The target is the PpiC domain of the chaperone SurA from Colwellia psychrerythraea. Its site is a mostly helical surface with adjoining loops, where charged side chains lie beside hydrophobic and small polar ones.

Target sequence: NVEYHLGHILIEFPADASQEDLAAAKTRATKVVELLNDGSDFAKIAITSSGDANALKGGDLGWKNINEMPTLFSELINDKPKDTIVGPIRTGLGYSIVKVLD

Starting binder, a 66-residue minibinder: MKKLKKKLKKIKKALEASPAKSDEDAFVVDTAGELLNNPKISDATKRARFALFVGFATAKLERAAQ

In silico complex, binder last:
């Protein structure tokens, strides 16, 4: 019953992504992680750059139970302190970057 | 969309002229351009997200002028 306040950024690649499209998305997602680790504001990056529907909310997913997320994400987030950045993680839609907001 | 793209060009120019331009600035200018050109995003969503981008960019330029 552990809950985390999470933020999410999605760096999309097209459904018909070429190998070049995949590499470009990975490079962009890697840059996002670098910017966040350098102190860039997660919400600002999400608003300007995320392909996810919650971009206008700064990437805010609200409070999520550890059991409500895929095992890959839950294992990476479990027991992590506030402000931990996880990713980029390749998904079917693009590369996901998650932040433990609280 | 024409007004938003014109404003993006002005902001890009101002950031490029600023001695405080950063990797973050270059990144978000680029993604803002992609946002405005994305046919899968509604105009209402583009306007909302772009307005927030403009707020961030003008705050950055103001801080650099101090």
């Amino acid at each position: 019953n552990v809950e985390y306040h999470l933020g999410h950024i999605l760096i999309e690649f097209p459904a018909d992504a070429s190998q070049e499209d995949l590499a470009a998305a990975k490079t962009r997602a890697t840059k996002v992680v670098e910017l966040l680790n350098d102190g860039s504001d997660f919400a600002k990056i999400a608003i300007t750059s995320s392909g996810d529907a919650n971009a206008l909310k700064g990437g805010d997913l609200g409070w999520k139970n550890i059991n409500e997320m895929p095992t890959l994400f839950s294992e990476l987030i479990n027991d992590k302190p506030k402000d931990t950045i996880v990713g980029p993680i390749r998904t079917g839609l693009g590369y996901s970057i998650v932040k433990v907001l609280d | 969309m024409k007004k938003l793209k014109k404003k993006l060009k002005k902001i890009k120019k101002a950031l490029e002229a600023s001695p405080a331009k950063s990797d973050e600035d270059a990144f978000v200018v680029d993604t803002a351009g992609e946002l405005l050109n994305n046919p899968k995003i509604s105009d209402a969503t583009k306007r909302a997200r772009f307005a927030l981008f403009v707020g961030f960019a003008t705050a950055k330029l103001e801080r650099a002028a101090q």

All structures and effects here come from computation, with none measured by experiment. The binder's second helix lies against target R28, K31, V32, L35 and S49, its third helix reaches target I47, S50, A55 and L56, and both meet target K44 and T48. Each candidate is made from the baseline, the best design so far, and compared with it.

We begin with A32V in the second helix, where alanine only grazes target T48. This mutation is predicted to leave binding about as it is, so the baseline stands. Valine does rest against T48, but the salt bridge from binder D30 to target R28 disappears, perhaps offsetting the gain.

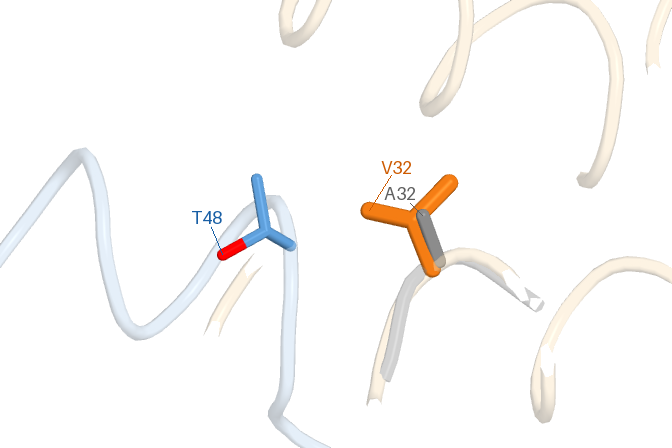
A32V beside target T48, with the old side chain in gray, the new one in orange and the target in blue. These views use one predicted model apiece and draw its polar contacts as dashes; only those that persist from model to model count as bonds in the text.

F27L alters a binder ring that lies against target R28, K31, V32, L35 and S49. The variant, modelled with the target, is seemingly a far weaker binder and is set aside. It has no reliable placement. Leucine is still hydrophobic, so this patch probably needs the size and flat shape of phenylalanine.

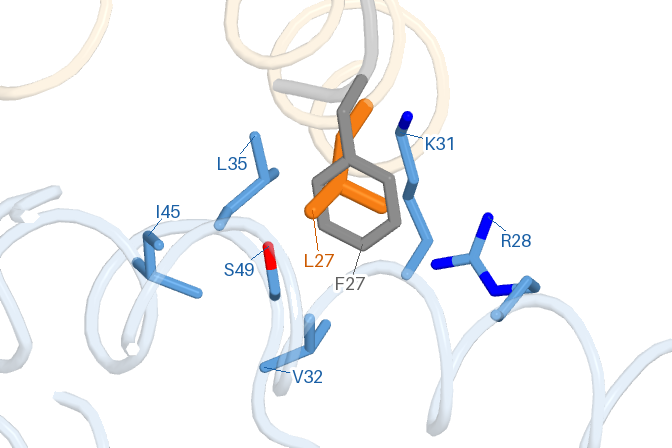
F27L among target R28, K31, V32, L35, I45 and S49.

The next candidate combines A48W, R49I and F53Q in the third helix. Binder A48 touches target L56, R49 hydrogen-bonds to the target backbone at I47 and S50, and F53 covers target T48. Here is the call: predicted binding is sharply down, and none is kept. The complex is too uncertain to interpret, and this candidate cannot apportion blame.

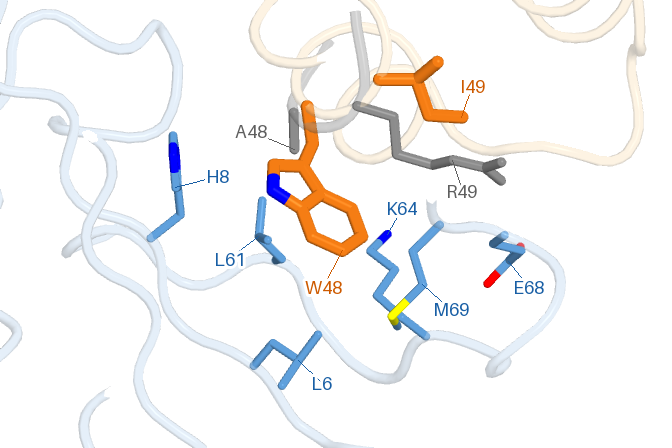
A48W and R49I, with the old binder laid onto the new pose, near target L6, H8, L61, K64, E68 and M69.

Now take F53Q alone, which replaces the binder ring over target T48. Predicted binding gets much worse, so phenylalanine stays. No dependable pose emerges, plausibly because a flexible, polar amide covers the threonine poorly. This mutation could account for the preceding result, though that does not clear its companions.

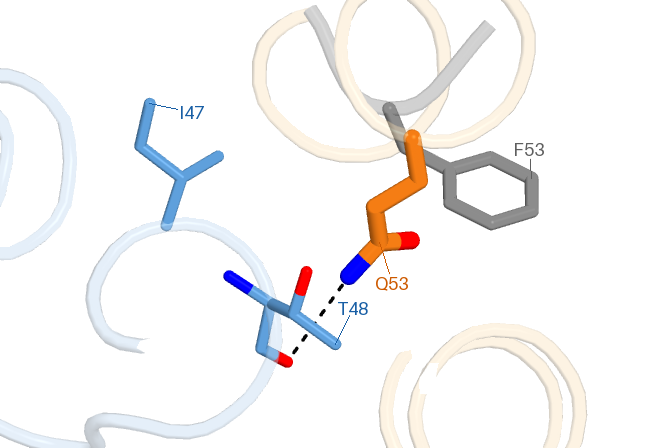
F53Q beside target I47 and T48.

F56E puts a carboxylate where a binder ring rests on target K44, I47 and T48. It is predicted to weaken binding and is dropped. Its contacts are uncertain, but any attraction to the lysine apparently fails to repay the lost nonpolar packing.

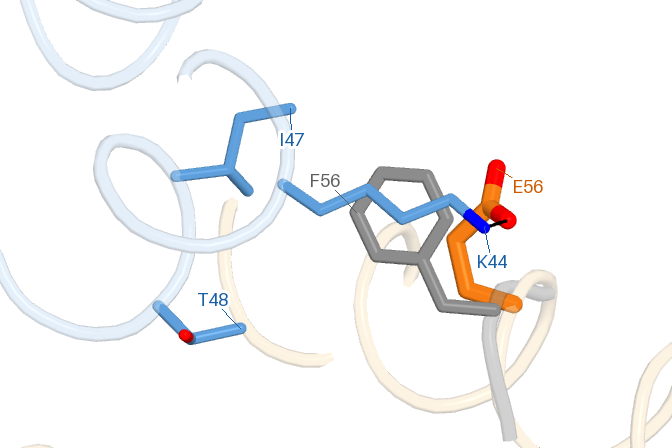
F56E beside target K44, I47 and T48.

T45Y changes a third-helix threonine that just brushes target L56. Modelled in complex, this variant appears to bind far more weakly, and the baseline holds. The binder finds no convincing position, so we can only infer that a bulky ring fits badly here.

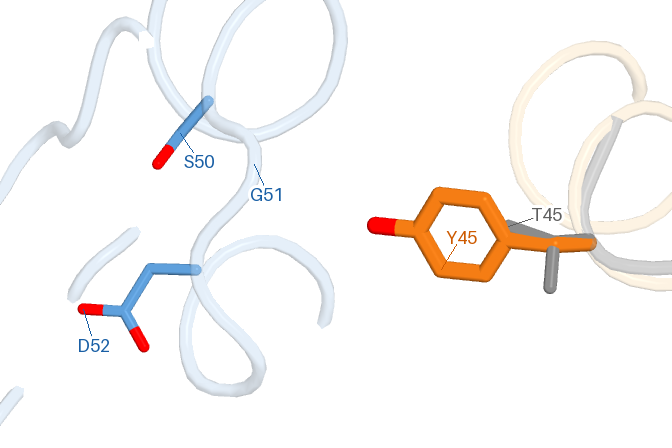
T45Y, with the old binder laid onto the new pose, near target S50, G51 and D52.

D23F replaces the binder aspartate that forms a salt bridge with target K31. The call is that computed binding falls steeply, so aspartate remains. With no trustworthy complex to inspect, the likely explanation is the lost charge pair, although the added bulk may also matter.

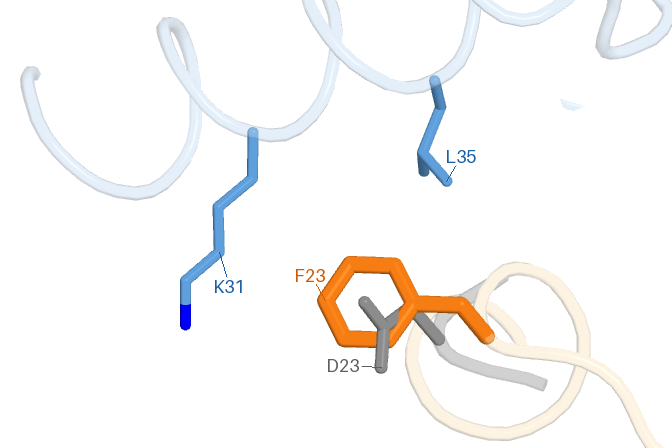
D23F beside target K31 and L35.

T45V returns to the binder threonine at the fringe of target L56, exchanging its hydroxyl for a methyl. Here predicted binding gets slightly better, and T45V enters the baseline. Valine makes no persistent target contact in this model, so contacts do not explain the gain. A compact, nonpolar side chain may simply suit the position.

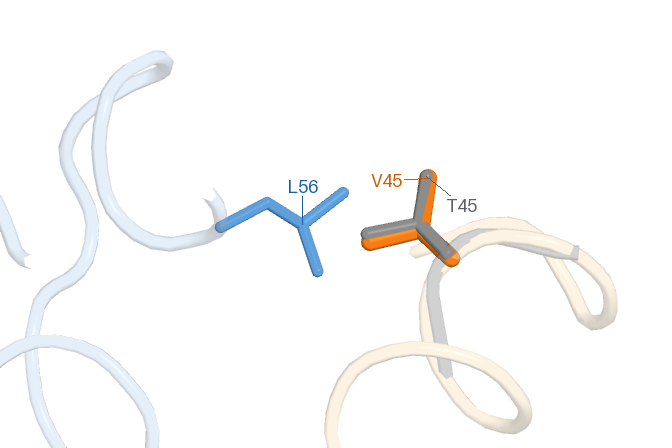
T45V beside target L56.

E34R reverses the charge of a second-helix glutamate that leans on target R28 and forms a salt bridge with it. The mutation is expected to leave binding essentially unchanged and is not adopted. Arginine still lies against R28 despite their like charges, while binder D30 loses its own bridge to that residue. These charge pairs seem to contribute little.

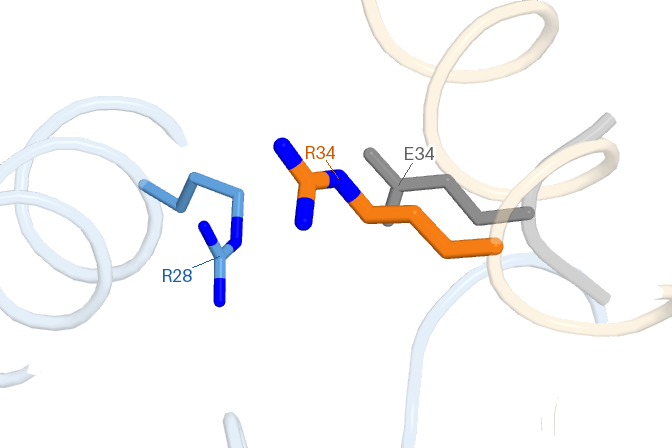
E34R beside target R28.

E34I gives the same binder glutamate, the partner of target R28, an uncharged replacement. The modelled variant is seemingly no different as a binder, and the baseline stays. Isoleucine keeps the packing on R28, although binder D30 again loses its bridge and binder T31 loses a hydrogen bond to the target T48 backbone. Position 34 appears tolerant of quite different chemistry.

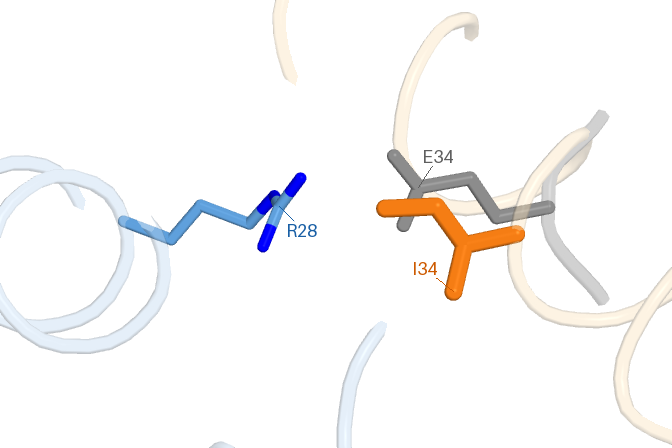
E34I beside target R28.

R49V changes the binder arginine that hydrogen-bonds to the backbone of target I47 and S50 and lies along A55 and L56. The verdict: predicted binding is far down, and arginine is retained. The new arrangement is unreliable. Valine presumably fails because it has neither the reach nor the side-chain donors to engage backbone carbonyls.

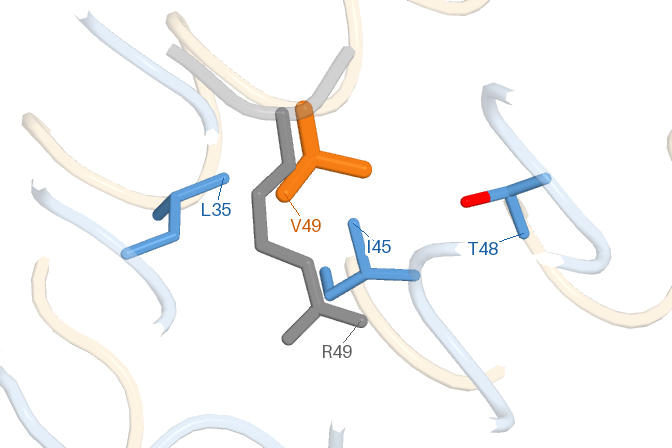
R49V, with the old binder laid onto the new pose, near target L35, I45 and T48.

When it comes to F27W, which enlarges the binder ring lying on target R28, K31, V32 and L35, predicted binding gets far worse. The candidate has no well-defined pose and is discarded. Since both smaller leucine and larger tryptophan fare badly, a close shape match to phenylalanine is the likely requirement.

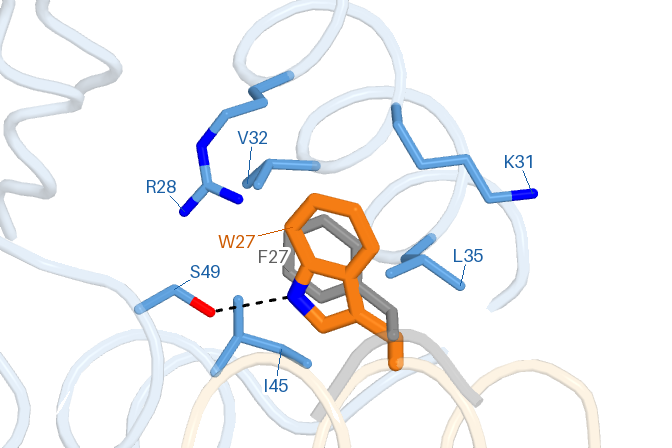
F27W among target R28, K31, V32, L35, I45 and S49.

T31S, E34R and L35M come together in the second helix. Binder T31 touches target R28 and S49, hydrogen-bonding to S49 and the T48 backbone. Binder E34 pairs with target R28, and binder L35 has no regular partner. The combination is predicted to strengthen binding greatly and becomes the baseline.

Binder S31 now hydrogen-bonds to target R28 and S49, R34 lies against target R28, and M35 makes no lasting contact. The smaller serine may fit this polar spot better, but neither T31S nor L35M is tested alone, and E34R alone changes little. The credit therefore belongs to the set.

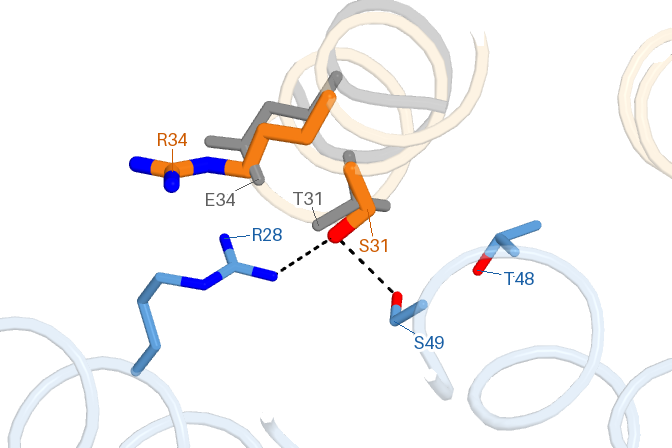
T31S and E34R beside target R28, T48 and S49.

K21Y changes a binder loop lysine that has no stable contact with the target. In the modelled complex, the variant is seemingly a stronger binder, and it is carried forward. Tyrosine has no stable contact either, so the interface offers no direct explanation.

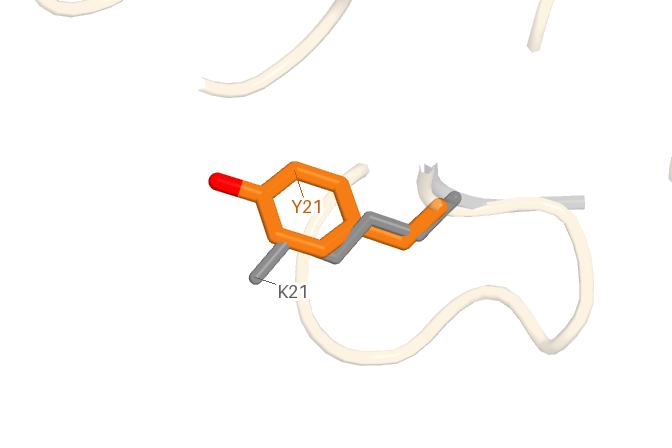
K21Y, with no target residue close enough to be drawn.

Next come S42P, V45E and L52F. Binder S42 is a loop residue without a regular target partner, V45 touches target L56 in the current baseline, and L52 rests on target I47. Here is the call: predicted binding is flat, and the baseline is unchanged. E45 still meets target L56, and F52 spans target I47 and L56. Some packing by binder F27, R49 and F53 is lost, however, which may cancel the benefit of the added contact.

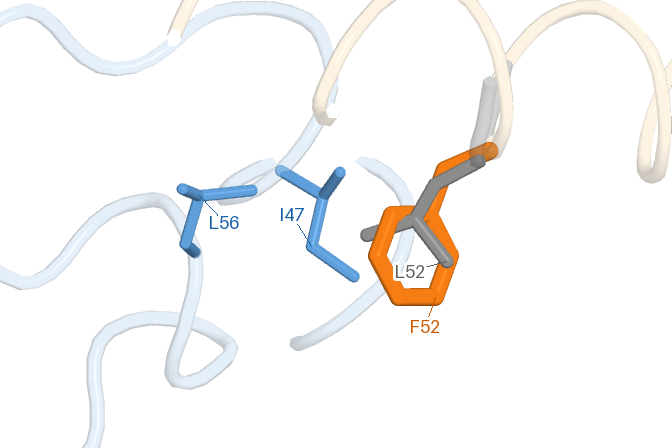
L52F beside target I47 and L56.

Now consider Y21S, S22E and L52H, which alter two binder loop residues lacking consistent target contacts and the leucine on target I47. Computed binding gets much worse, and all three are left behind. No credible pose results. Losing the favorable tyrosine or setting polar histidine against isoleucine could each hurt, as could the new charge, but their effects cannot be separated.

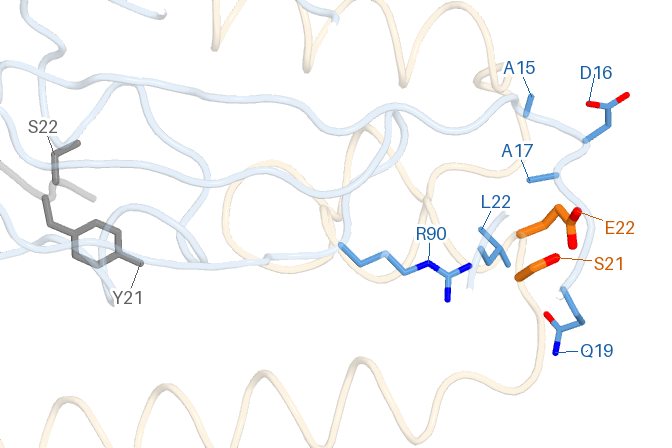
Y21S and S22E, with the old binder laid onto the new pose, near target A15, D16, A17, Q19, L22 and R90.

V45E alone replaces the binder valine against target L56 with a charged side chain. It is predicted to weaken binding slightly, so valine stays. Glutamate only skims L56, and binder S31 loses its hydrogen bond to target S49, amid other shifts in packing. A carboxylate is probably a poorer neighbor for leucine than valine is.

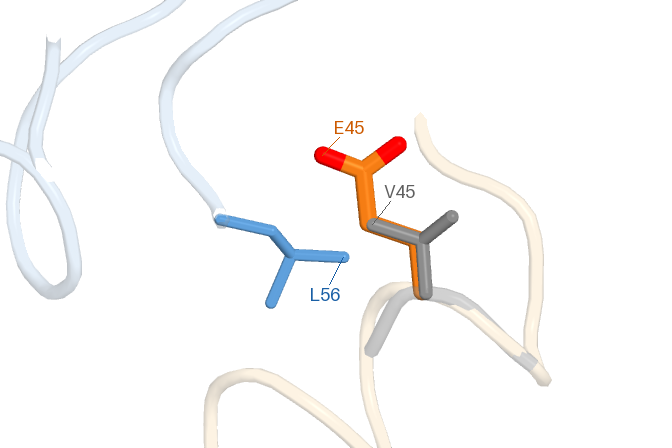
V45E beside target L56.

F27E, V28L and V45Y change the binder ring on the patch around target V32 and L35, the valine on target T48, and the valine on target L56. The modelled variant looks like a far weaker binder and is not kept. Its placement is uncertain. Earlier results make F27E and V45Y plausible causes, leaving the effect of V28L unknown.

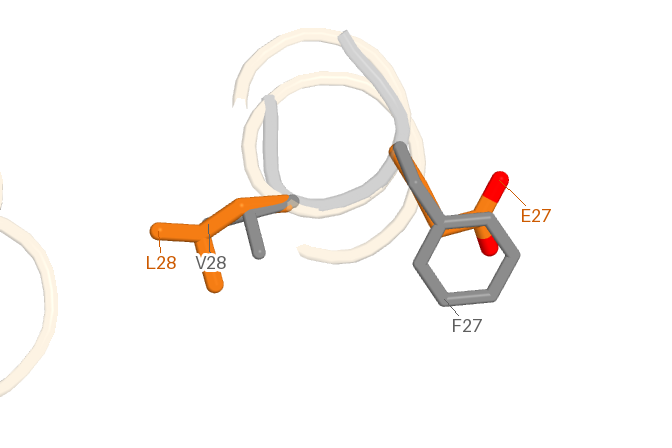
F27E and V28L, with the old binder laid onto the new pose and no target residue close enough to be drawn.

A32V is now made on the current baseline, where binder A32 still only grazes target T48. The call: predicted binding is slightly up, and the mutation is kept. Valine settles against T48, while binder F27 loses touch with target S49. The added packing may help, but the same contact brings no gain in the starting design, so its small benefit seems to depend on context.

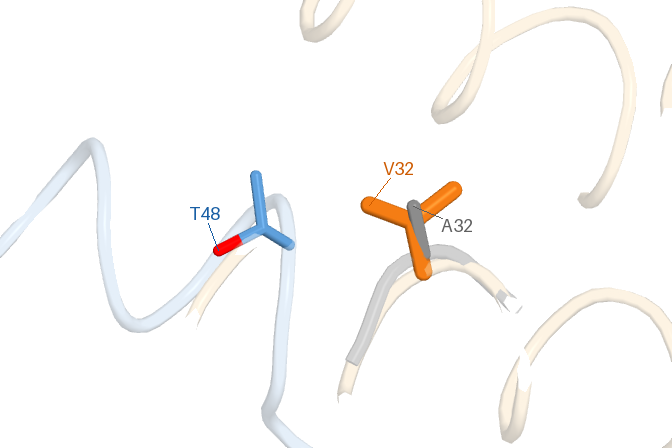
A32V beside target T48.

This candidate is the best overall, with predicted binding far better than at the start. It carries K21Y, T31S, A32V, E34R, L35M and T45V.

Final sequence: MKKLKKKLKKIKKALEASPAYSDEDAFVVDSVGRMLNNPKISDAVKRARFALFVGFATAKLERAAQ

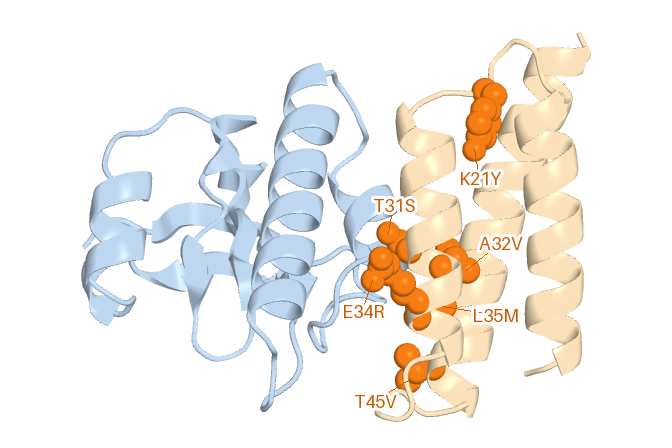
The whole final complex, with the target in pale blue, the binder in pale orange and the side chains that differ from the start as orange spheres.

What, then, does this target want? The predictions favor phenylalanine at binder position 27, fitted against target V32, L35 and the side chains of R28 and K31. They also favor nonpolar cover over target I47 and T48, supplied by binder F53 and F56 together with V28, V32 and L52. The polar anchors appear to be binder R49, reaching the target backbone, and D23, paired with target K31. Binder E24 also engages target S40 and K44, though its importance is untested.

Around this core, the predictions favor compact valine at binder position 45, tyrosine at 21, and S31, R34 and M35 as a set, while the charge at 34 matters little by itself. They argue against resizing the ring at 27, making 53 or 56 polar, replacing D23 or R49 with hydrophobic residues, and placing a bulky ring or, less seriously, a negative charge at 45.